The target was an XRE family transcriptional regulator from Staphylococcus.

Target sequence: MNGINDVKKTLQLLLESDITSYQIEKETRVSRAKIGRLRNGKNKIEDLTLDTAEKLYNYQKELEKDESKD

Starting nanobody (VHH), numbered sequentially along the chain: QVQLQESGGGLVQPGGSLRLSCAASGTLSSISLIGWYRQAPGKERELVASITRRGRAQYAESVEGRFTISRDNVKNTLYLQMNSLKPEDTAMYYCRDVYGKSWGQGTQVTVSS

Predicted structure:
Amino acid sequence: MNGINDVKKTLQLLLESDITSYQIEKETRVSRAKIGRLRNGKNKIEDLTLDTAEKLYNYQKELEKDESKD
Amino acid sequence: QVQLQESGGGLVQPGGSLRLSCAASGTLSSISLIGWYRQAPGKERELVASITRRGRAQYAESVEGRFTISRDNVKNTLYLQMNSLKPEDTAMYYCRDVYGKSWGQGTQVTVSS
């Protein structure tokens, strides 16, 4: 219903994860310094550019997808 | 690697309730995001609900307000309380360590009048 809240919630999942900031940078090209500032509360999700938010959102959504399994 | 085993599925009438359980072989608190997926015949598995180590939950729109995910780190068990069940909730339900990509074997939920 509220697409902005969905993006915020999705990014919160990624930021709370054990995935290293280095791995997130590798997969999204969002700098690990920026990830670190988000994780420690120095920066807010709502202050991200749309481009940055989209990259992180798409990565979390890819991690949630069902992958082939036996 | 964490092994997961679902239970609690069954046959229920529309409007009924079920509680699913997912027992983890390791320490559930080591899993940063764990969730329930479901797969109806002929369809792809879809994420139904997930919950972080800190207790932050998310739900698919189709189940929000009806389903509640919870985790009990002492019992190493993930729960899905399903209320107001509808025929379209009929599916095999799986728990999953989302980032670790481990799946359980599934438990069948059938909602039929």

All structures and outcomes came from computational prediction, and none was measured.

## Variant 1: T52N

With T52N, predicted affinity was much lower than for the starting design. In CDR2, the binder's Thr52 had rested against target Glu16 and formed a hydrogen bond with it. The asparagine variant could not be placed reliably on the target, so its contacts were unknown. Asparagine can also form hydrogen bonds, which suggested that threonine's compact, branched shape mattered. The starting design was kept.

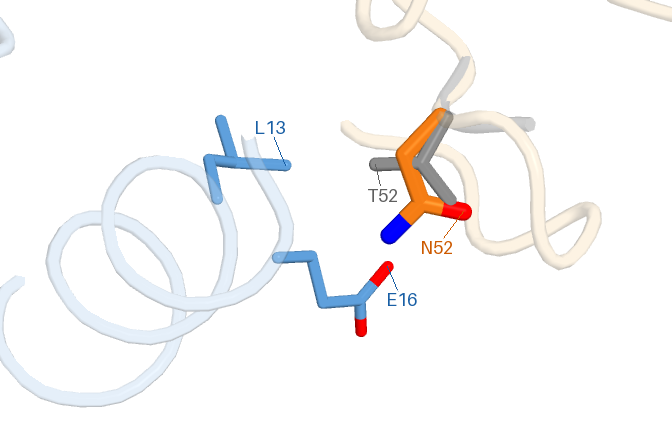
T52N laid onto the earlier design's pose near target Leu13 and Glu16, with the old side chain in gray, the new one in orange and target residues in blue. Here and below, any dashes link polar atoms that lie close in one sampled model; the text follows the consensus of the predictions, so the two can differ.

## Variant 2: R54K+R56H

R54K+R56H came out ahead of the starting design in the prediction. In CDR2, Arg54 had only grazed target Glu16, whereas Lys54 lay against it. Arg56 had contacted target Gln12 and Glu16, with a hydrogen bond to the former and a salt bridge to the latter. His56 gave up Gln12 and the salt bridge, but still touched Glu16 and formed a hydrogen bond with it.

The two smaller side chains may have fitted better around the glutamate, although their separate contributions were unknown. Both were carried forward in the best design so far.

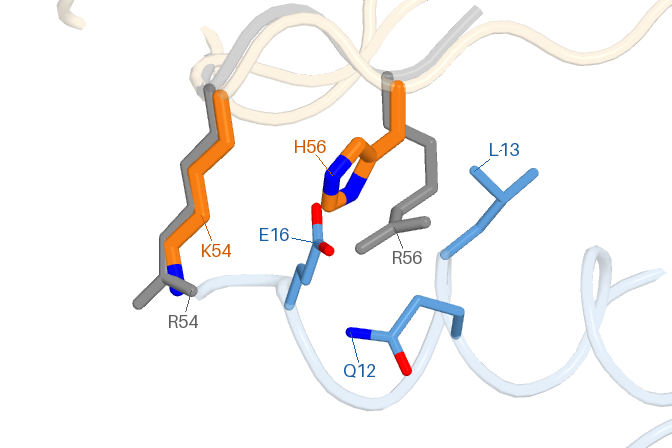
R54K+R56H beside target Gln12, Leu13 and Glu16.

## Variant 3: R53T

The calculation disfavored R53T relative to the best design so far. Arg53, in CDR2, had formed a salt bridge with target Asp18, while Thr53 made no consistent contact with the target. Threonine has neither the reach nor the positive charge of arginine, so the lost ion pair was the likely cause. Arg53 was retained.

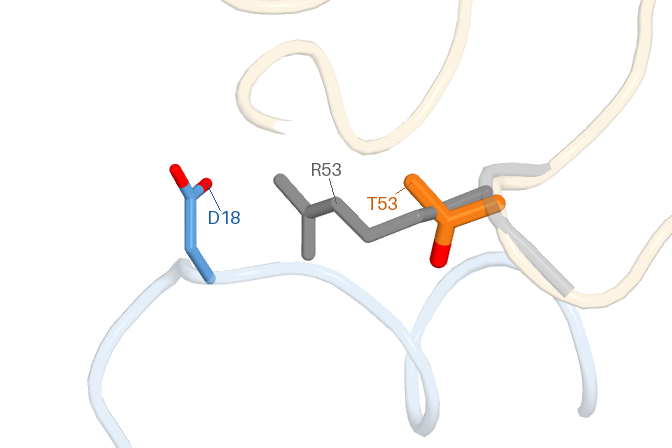
R53T near target Asp18.

## Variant 4: S32Y

S32Y was predicted to impair binding severely. The binder's Ser32, in CDR1, had lightly brushed target Glu16, Ser17 and Asp18, where a helix gives way to a loop. No dependable binding arrangement emerged with tyrosine. A plausible reading was that serine sat too close to this loop to leave room for an aromatic ring, and the mutation was dropped.

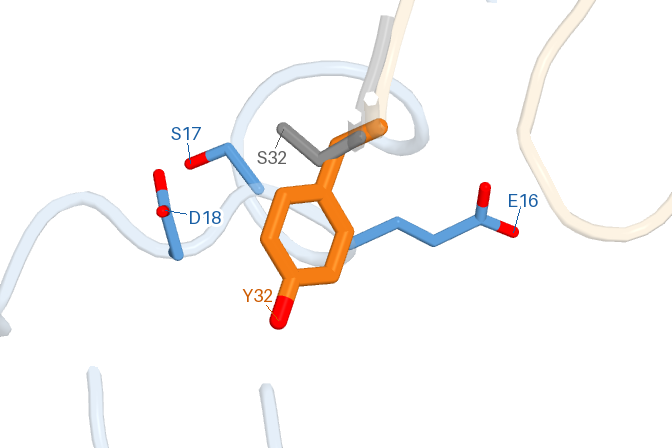
S32Y next to target Glu16, Ser17 and Asp18.

## Variant 5: S30G

Predicted affinity was essentially unchanged by S30G. Serine and glycine at this CDR1 position both made only marginal contact with target Asp18, so the serine hydroxyl appeared to contribute little. The best design so far kept Ser30.

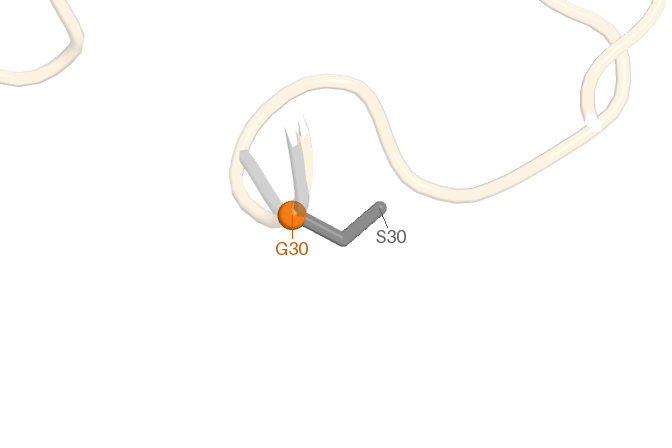
S30G, with no target residue close enough to be drawn.

## Variant 6: T52Y

T52Y underperformed the best design so far by a wide margin in silico. In that design, Thr52 nestled against target Leu13 and Glu16 and hydrogen-bonded to the glutamate. With tyrosine, the prediction did not settle on a credible complex. Tyrosine keeps a hydroxyl but holds it at the far end of a bulky ring, probably a poor fit for a site suited to threonine. Thr52 stayed.

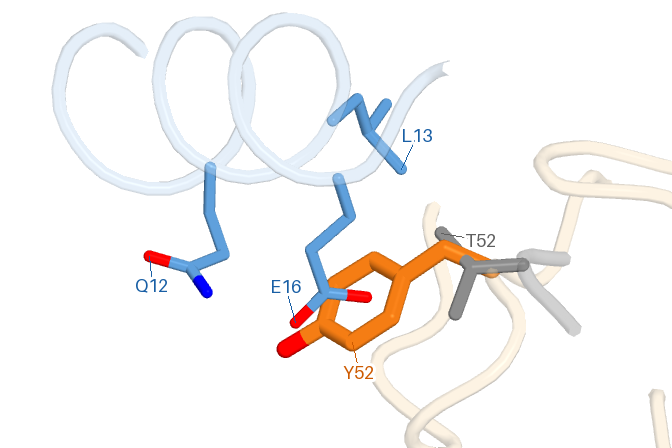
T52Y alongside target Gln12, Leu13 and Glu16.

## Variant 7: Q58M

Q58M was predicted to improve binding. Gln58, in CDR2, had hydrogen-bonded to target Thr10 and touched Leu13. Met58 lost the hydrogen bond but lay along target Asp6, Lys9, Thr10 and Leu13, on the face of a helix.

Methionine is flexible and nonpolar, and so can mold itself to a leucine and to the hydrocarbon parts of lysine and threonine. This broader contact apparently outweighed the polar interaction it replaced. Q58M joined R54K+R56H in the best design so far.

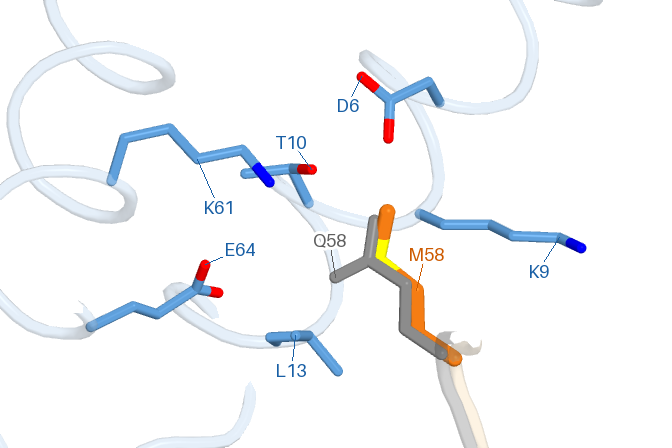
Q58M with target Asp6, Lys9, Thr10, Leu13, Lys61 and Glu64.

## Variant 8: V98Y+Y99F

V98Y+Y99F came out far behind in the prediction. In CDR3, Val98 had sat against target Glu64. Tyr99 had contacted target Ser17, Ile19, Gln60 and Leu63, with hydrogen bonds to Gln60 and the backbone of Leu13. The modelled complex of the variant was too uncertain to interpret.

Phenylalanine lacks the hydroxyl that tyrosine uses for hydrogen bonding, and a ring at position 98 may have crowded the target helix. Either could have been responsible, and neither mutation was kept.

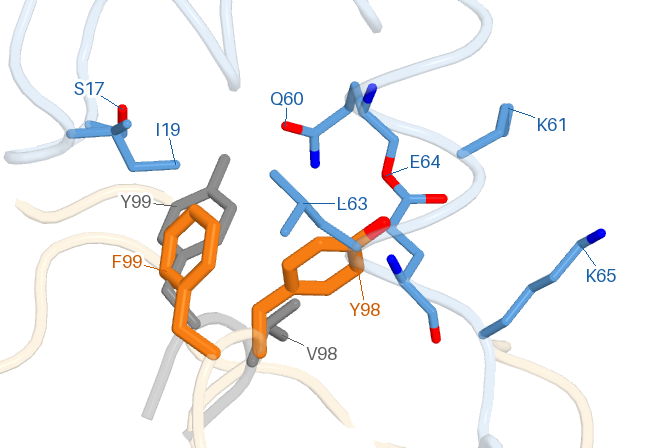
V98Y+Y99F laid onto the earlier design's pose near target Ser17, Ile19, Gln60, Leu63 and Glu64.

## Variant 9: T52N

Tested again, now alongside R54K+R56H+Q58M, T52N gave lower predicted affinity than the best design so far. Thr52 had touched target Leu13 and Glu16 and hydrogen-bonded to the latter. Asn52 formed hydrogen bonds with both the side chain and the backbone of Glu16, but lost the close packing, and the binder shifted on the target.

Binder Ser32 moved from target Ser17 to Asp18, while binder Leu47 and Met58 gained contact with target Leu13 and Gln12, respectively. Framework Tyr37 lost its contact with target Glu64, including a hydrogen bond to its backbone. Extra hydrogen bonding at position 52 apparently did not make up for the altered fit, so threonine remained.

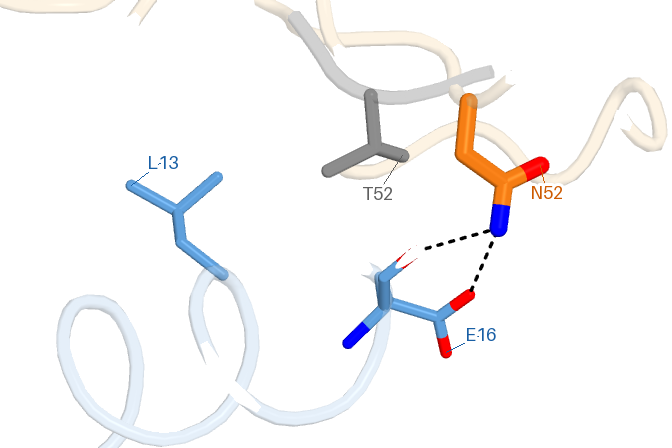
T52N near target Leu13 and Glu16.

## Variant 10: S30T

S30T performed about as well in silico as the best design so far. Like serine, threonine only skimmed target Asp18. Together with the glycine result, this suggested that this peripheral CDR1 position was indifferent among small residues. The mutation was not adopted.

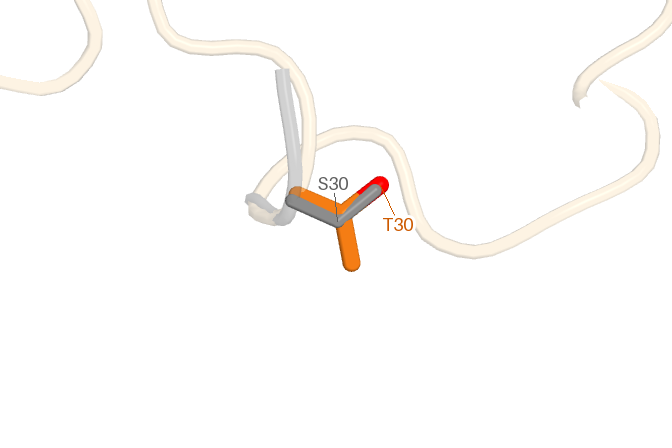
S30T, with no target residue near enough to be shown.

## Variant 11: S32E+V98I

The calculation strongly disfavored S32E+V98I. Binder Ser32 had rested against target Ser17, and Val98 against target Glu64, but the variant yielded no trustworthy placement. Glutamate added length and a negative charge near target Glu16 and Asp18, while isoleucine slightly enlarged the CDR3 side chain. Crowding or charge repulsion was plausible, but the effect could not be assigned to either mutation. Both were discarded.

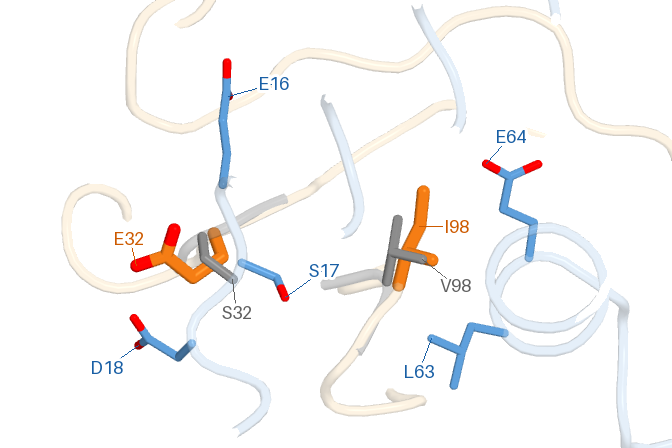
S32E+V98I with target Glu16, Ser17, Asp18, Leu63 and Glu64.

## Variant 12: S50P

S50P outperformed the best design so far in silico. Ser50, at the start of CDR2, had hardly reached target Leu13, whereas Pro50 pressed against it. Proline's nonpolar ring suits a leucine better than a hydroxyl does, and it probably extended the hydrophobic patch formed by binder Leu33, Thr52 and Met58. It may also have stiffened the local backbone. S50P was carried forward with R54K+R56H+Q58M.

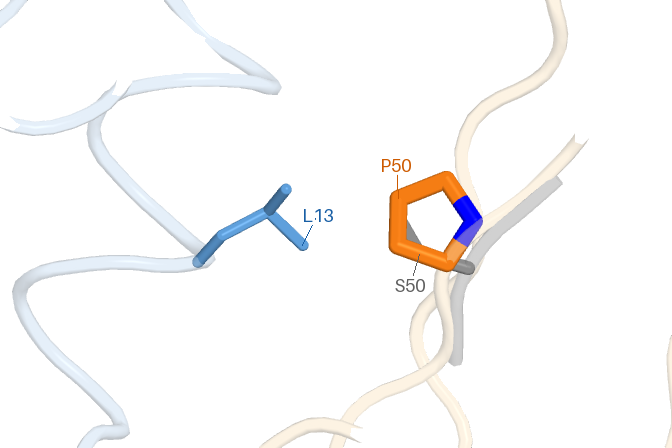
S50P beside target Leu13.

## Variant 13: V98H

Predicted affinity was far lower with V98H than for the best design so far. Val98, in CDR3, had lain against target Glu64, and the histidine variant had no well-defined position on the target. Histidine can hydrogen-bond to glutamate, but its wider, polar ring was probably unsuited to the space that valine filled. Val98 was retained.

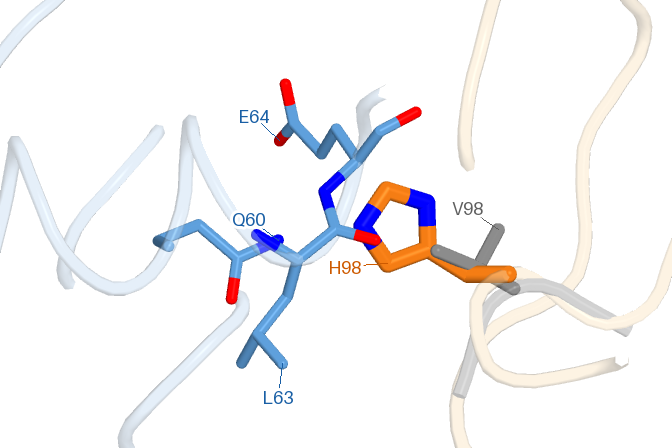
V98H laid onto the earlier design's pose near target Gln60, Leu63 and Glu64.

## Variant 14: V98W

V98W also came out well behind in the prediction. It replaced the valine next to target Glu64 with the largest side chain, and again no reliable complex was obtained. Since both polar histidine and largely hydrophobic tryptophan fared poorly, size seemed a better explanation than polarity. The mutation was set aside.

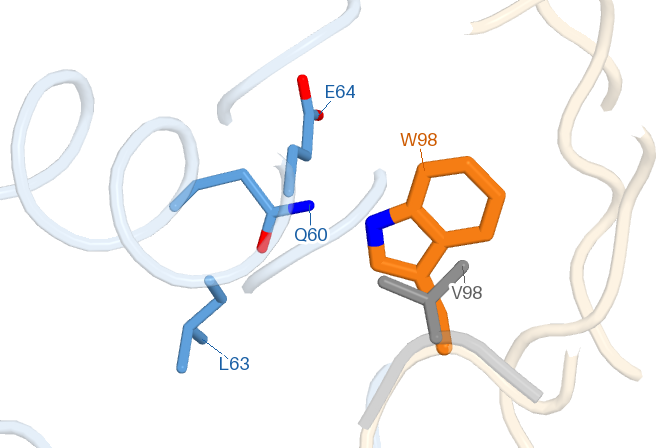
V98W near target Gln60, Leu63 and Glu64.

## Variant 15: S32K

S32K was predicted to impair binding greatly. Binder Ser32 had contacted target Ser17, and the lysine variant could not be positioned with any certainty. A positive charge might have been expected to suit the nearby target Glu16 and Asp18. However, tyrosine, glutamate (paired with V98I) and lysine had all accompanied large predicted losses, which pointed to limited space regardless of charge. Ser32 was kept.

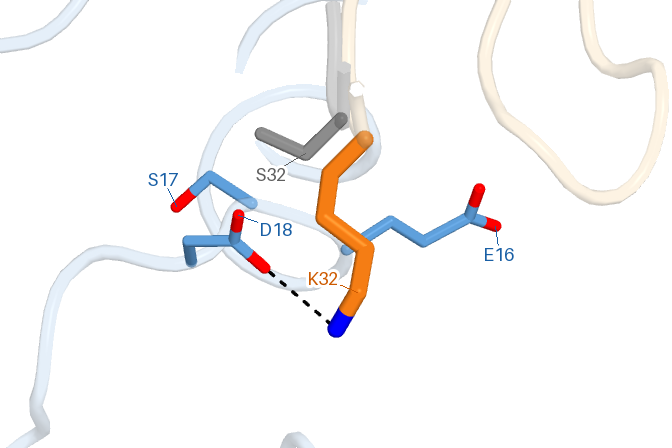
S32K beside target Glu16, Ser17 and Asp18.

## Variant 16: L33Y+R96N

L33Y+R96N underperformed markedly in silico. Leu33, in CDR1, had made hydrophobic contact with target Leu13, and Arg96, in CDR3, had hydrogen-bonded to the backbone of target Glu64 and Lys65. The variant's binding geometry was unresolved. Tyrosine may have overfilled the patch around Leu13, and asparagine was probably too short to reach the carbonyls at the end of the target helix. The two effects could not be separated, and neither mutation was retained.

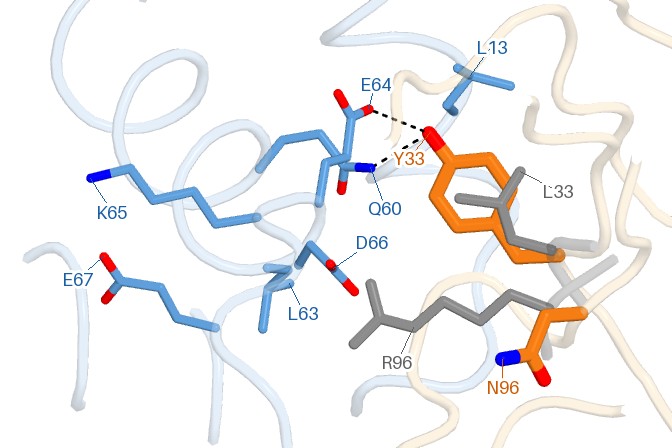
L33Y+R96N with target residues including Leu13, Glu64 and Lys65.

## The resulting design

The best design overall was variant 12, carrying S50P+R54K+R56H+Q58M, all in CDR2. Its predicted affinity was much higher than that of the starting design, and its interface was modelled with moderate confidence.

Final sequence: QVQLQESGGGLVQPGGSLRLSCAASGTLSSISLIGWYRQAPGKERELVAPITRKGHAMYAESVEGRFTISRDNVKNTLYLQMNSLKPEDTAMYYCRDVYGKSWGQGTQVTVSS

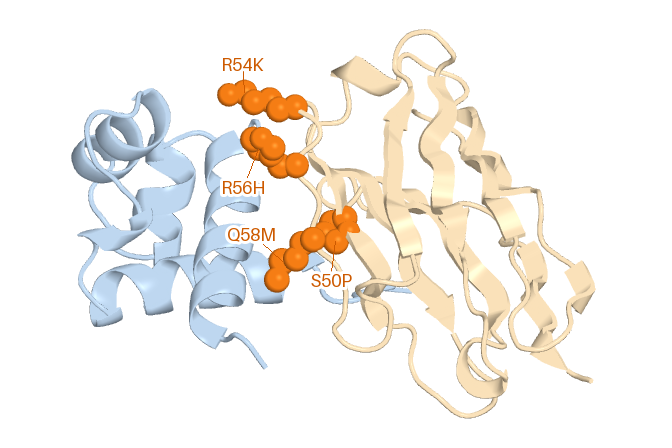
The whole final complex, with the target in pale blue, the binder in pale orange and the side chains that differ from the start as orange spheres.

## What the predictions favored

The predictions favored nonpolar coverage of target Leu13 by binder Leu33, Pro50 and Met58, with the methionine also reaching target Lys9 and Thr10. Around target Glu16, they favored threonine at binder position 52 and the combination of Lys54 and His56. Target Asp18 was better matched by the long, positive Arg53 than by threonine.

The rest of the modelled interface centered on CDR3 and the framework. Binder Tyr99 contacted target Ser17, Ile19, Gln60 and Leu63. Val98 and Leu47 lay against target Glu64, and Tyr37 and Arg96 hydrogen-bonded to its backbone. Binder Arg45 and Lys101 formed salt bridges with target Asp66 and Glu67, respectively, and Trp103 also touched Asp66. Of these binder positions, only 98 was tested alone, so the importance of the others was inferred mainly from their contacts.

The predictions favored keeping the small Ser32 and Val98, avoiding bulky replacements there, and avoiding asparagine or tyrosine at position 52. Position 30 tolerated serine, glycine and threonine alike. Overall, close fit appeared to count for more than additional hydrogen bonds or side-chain bulk.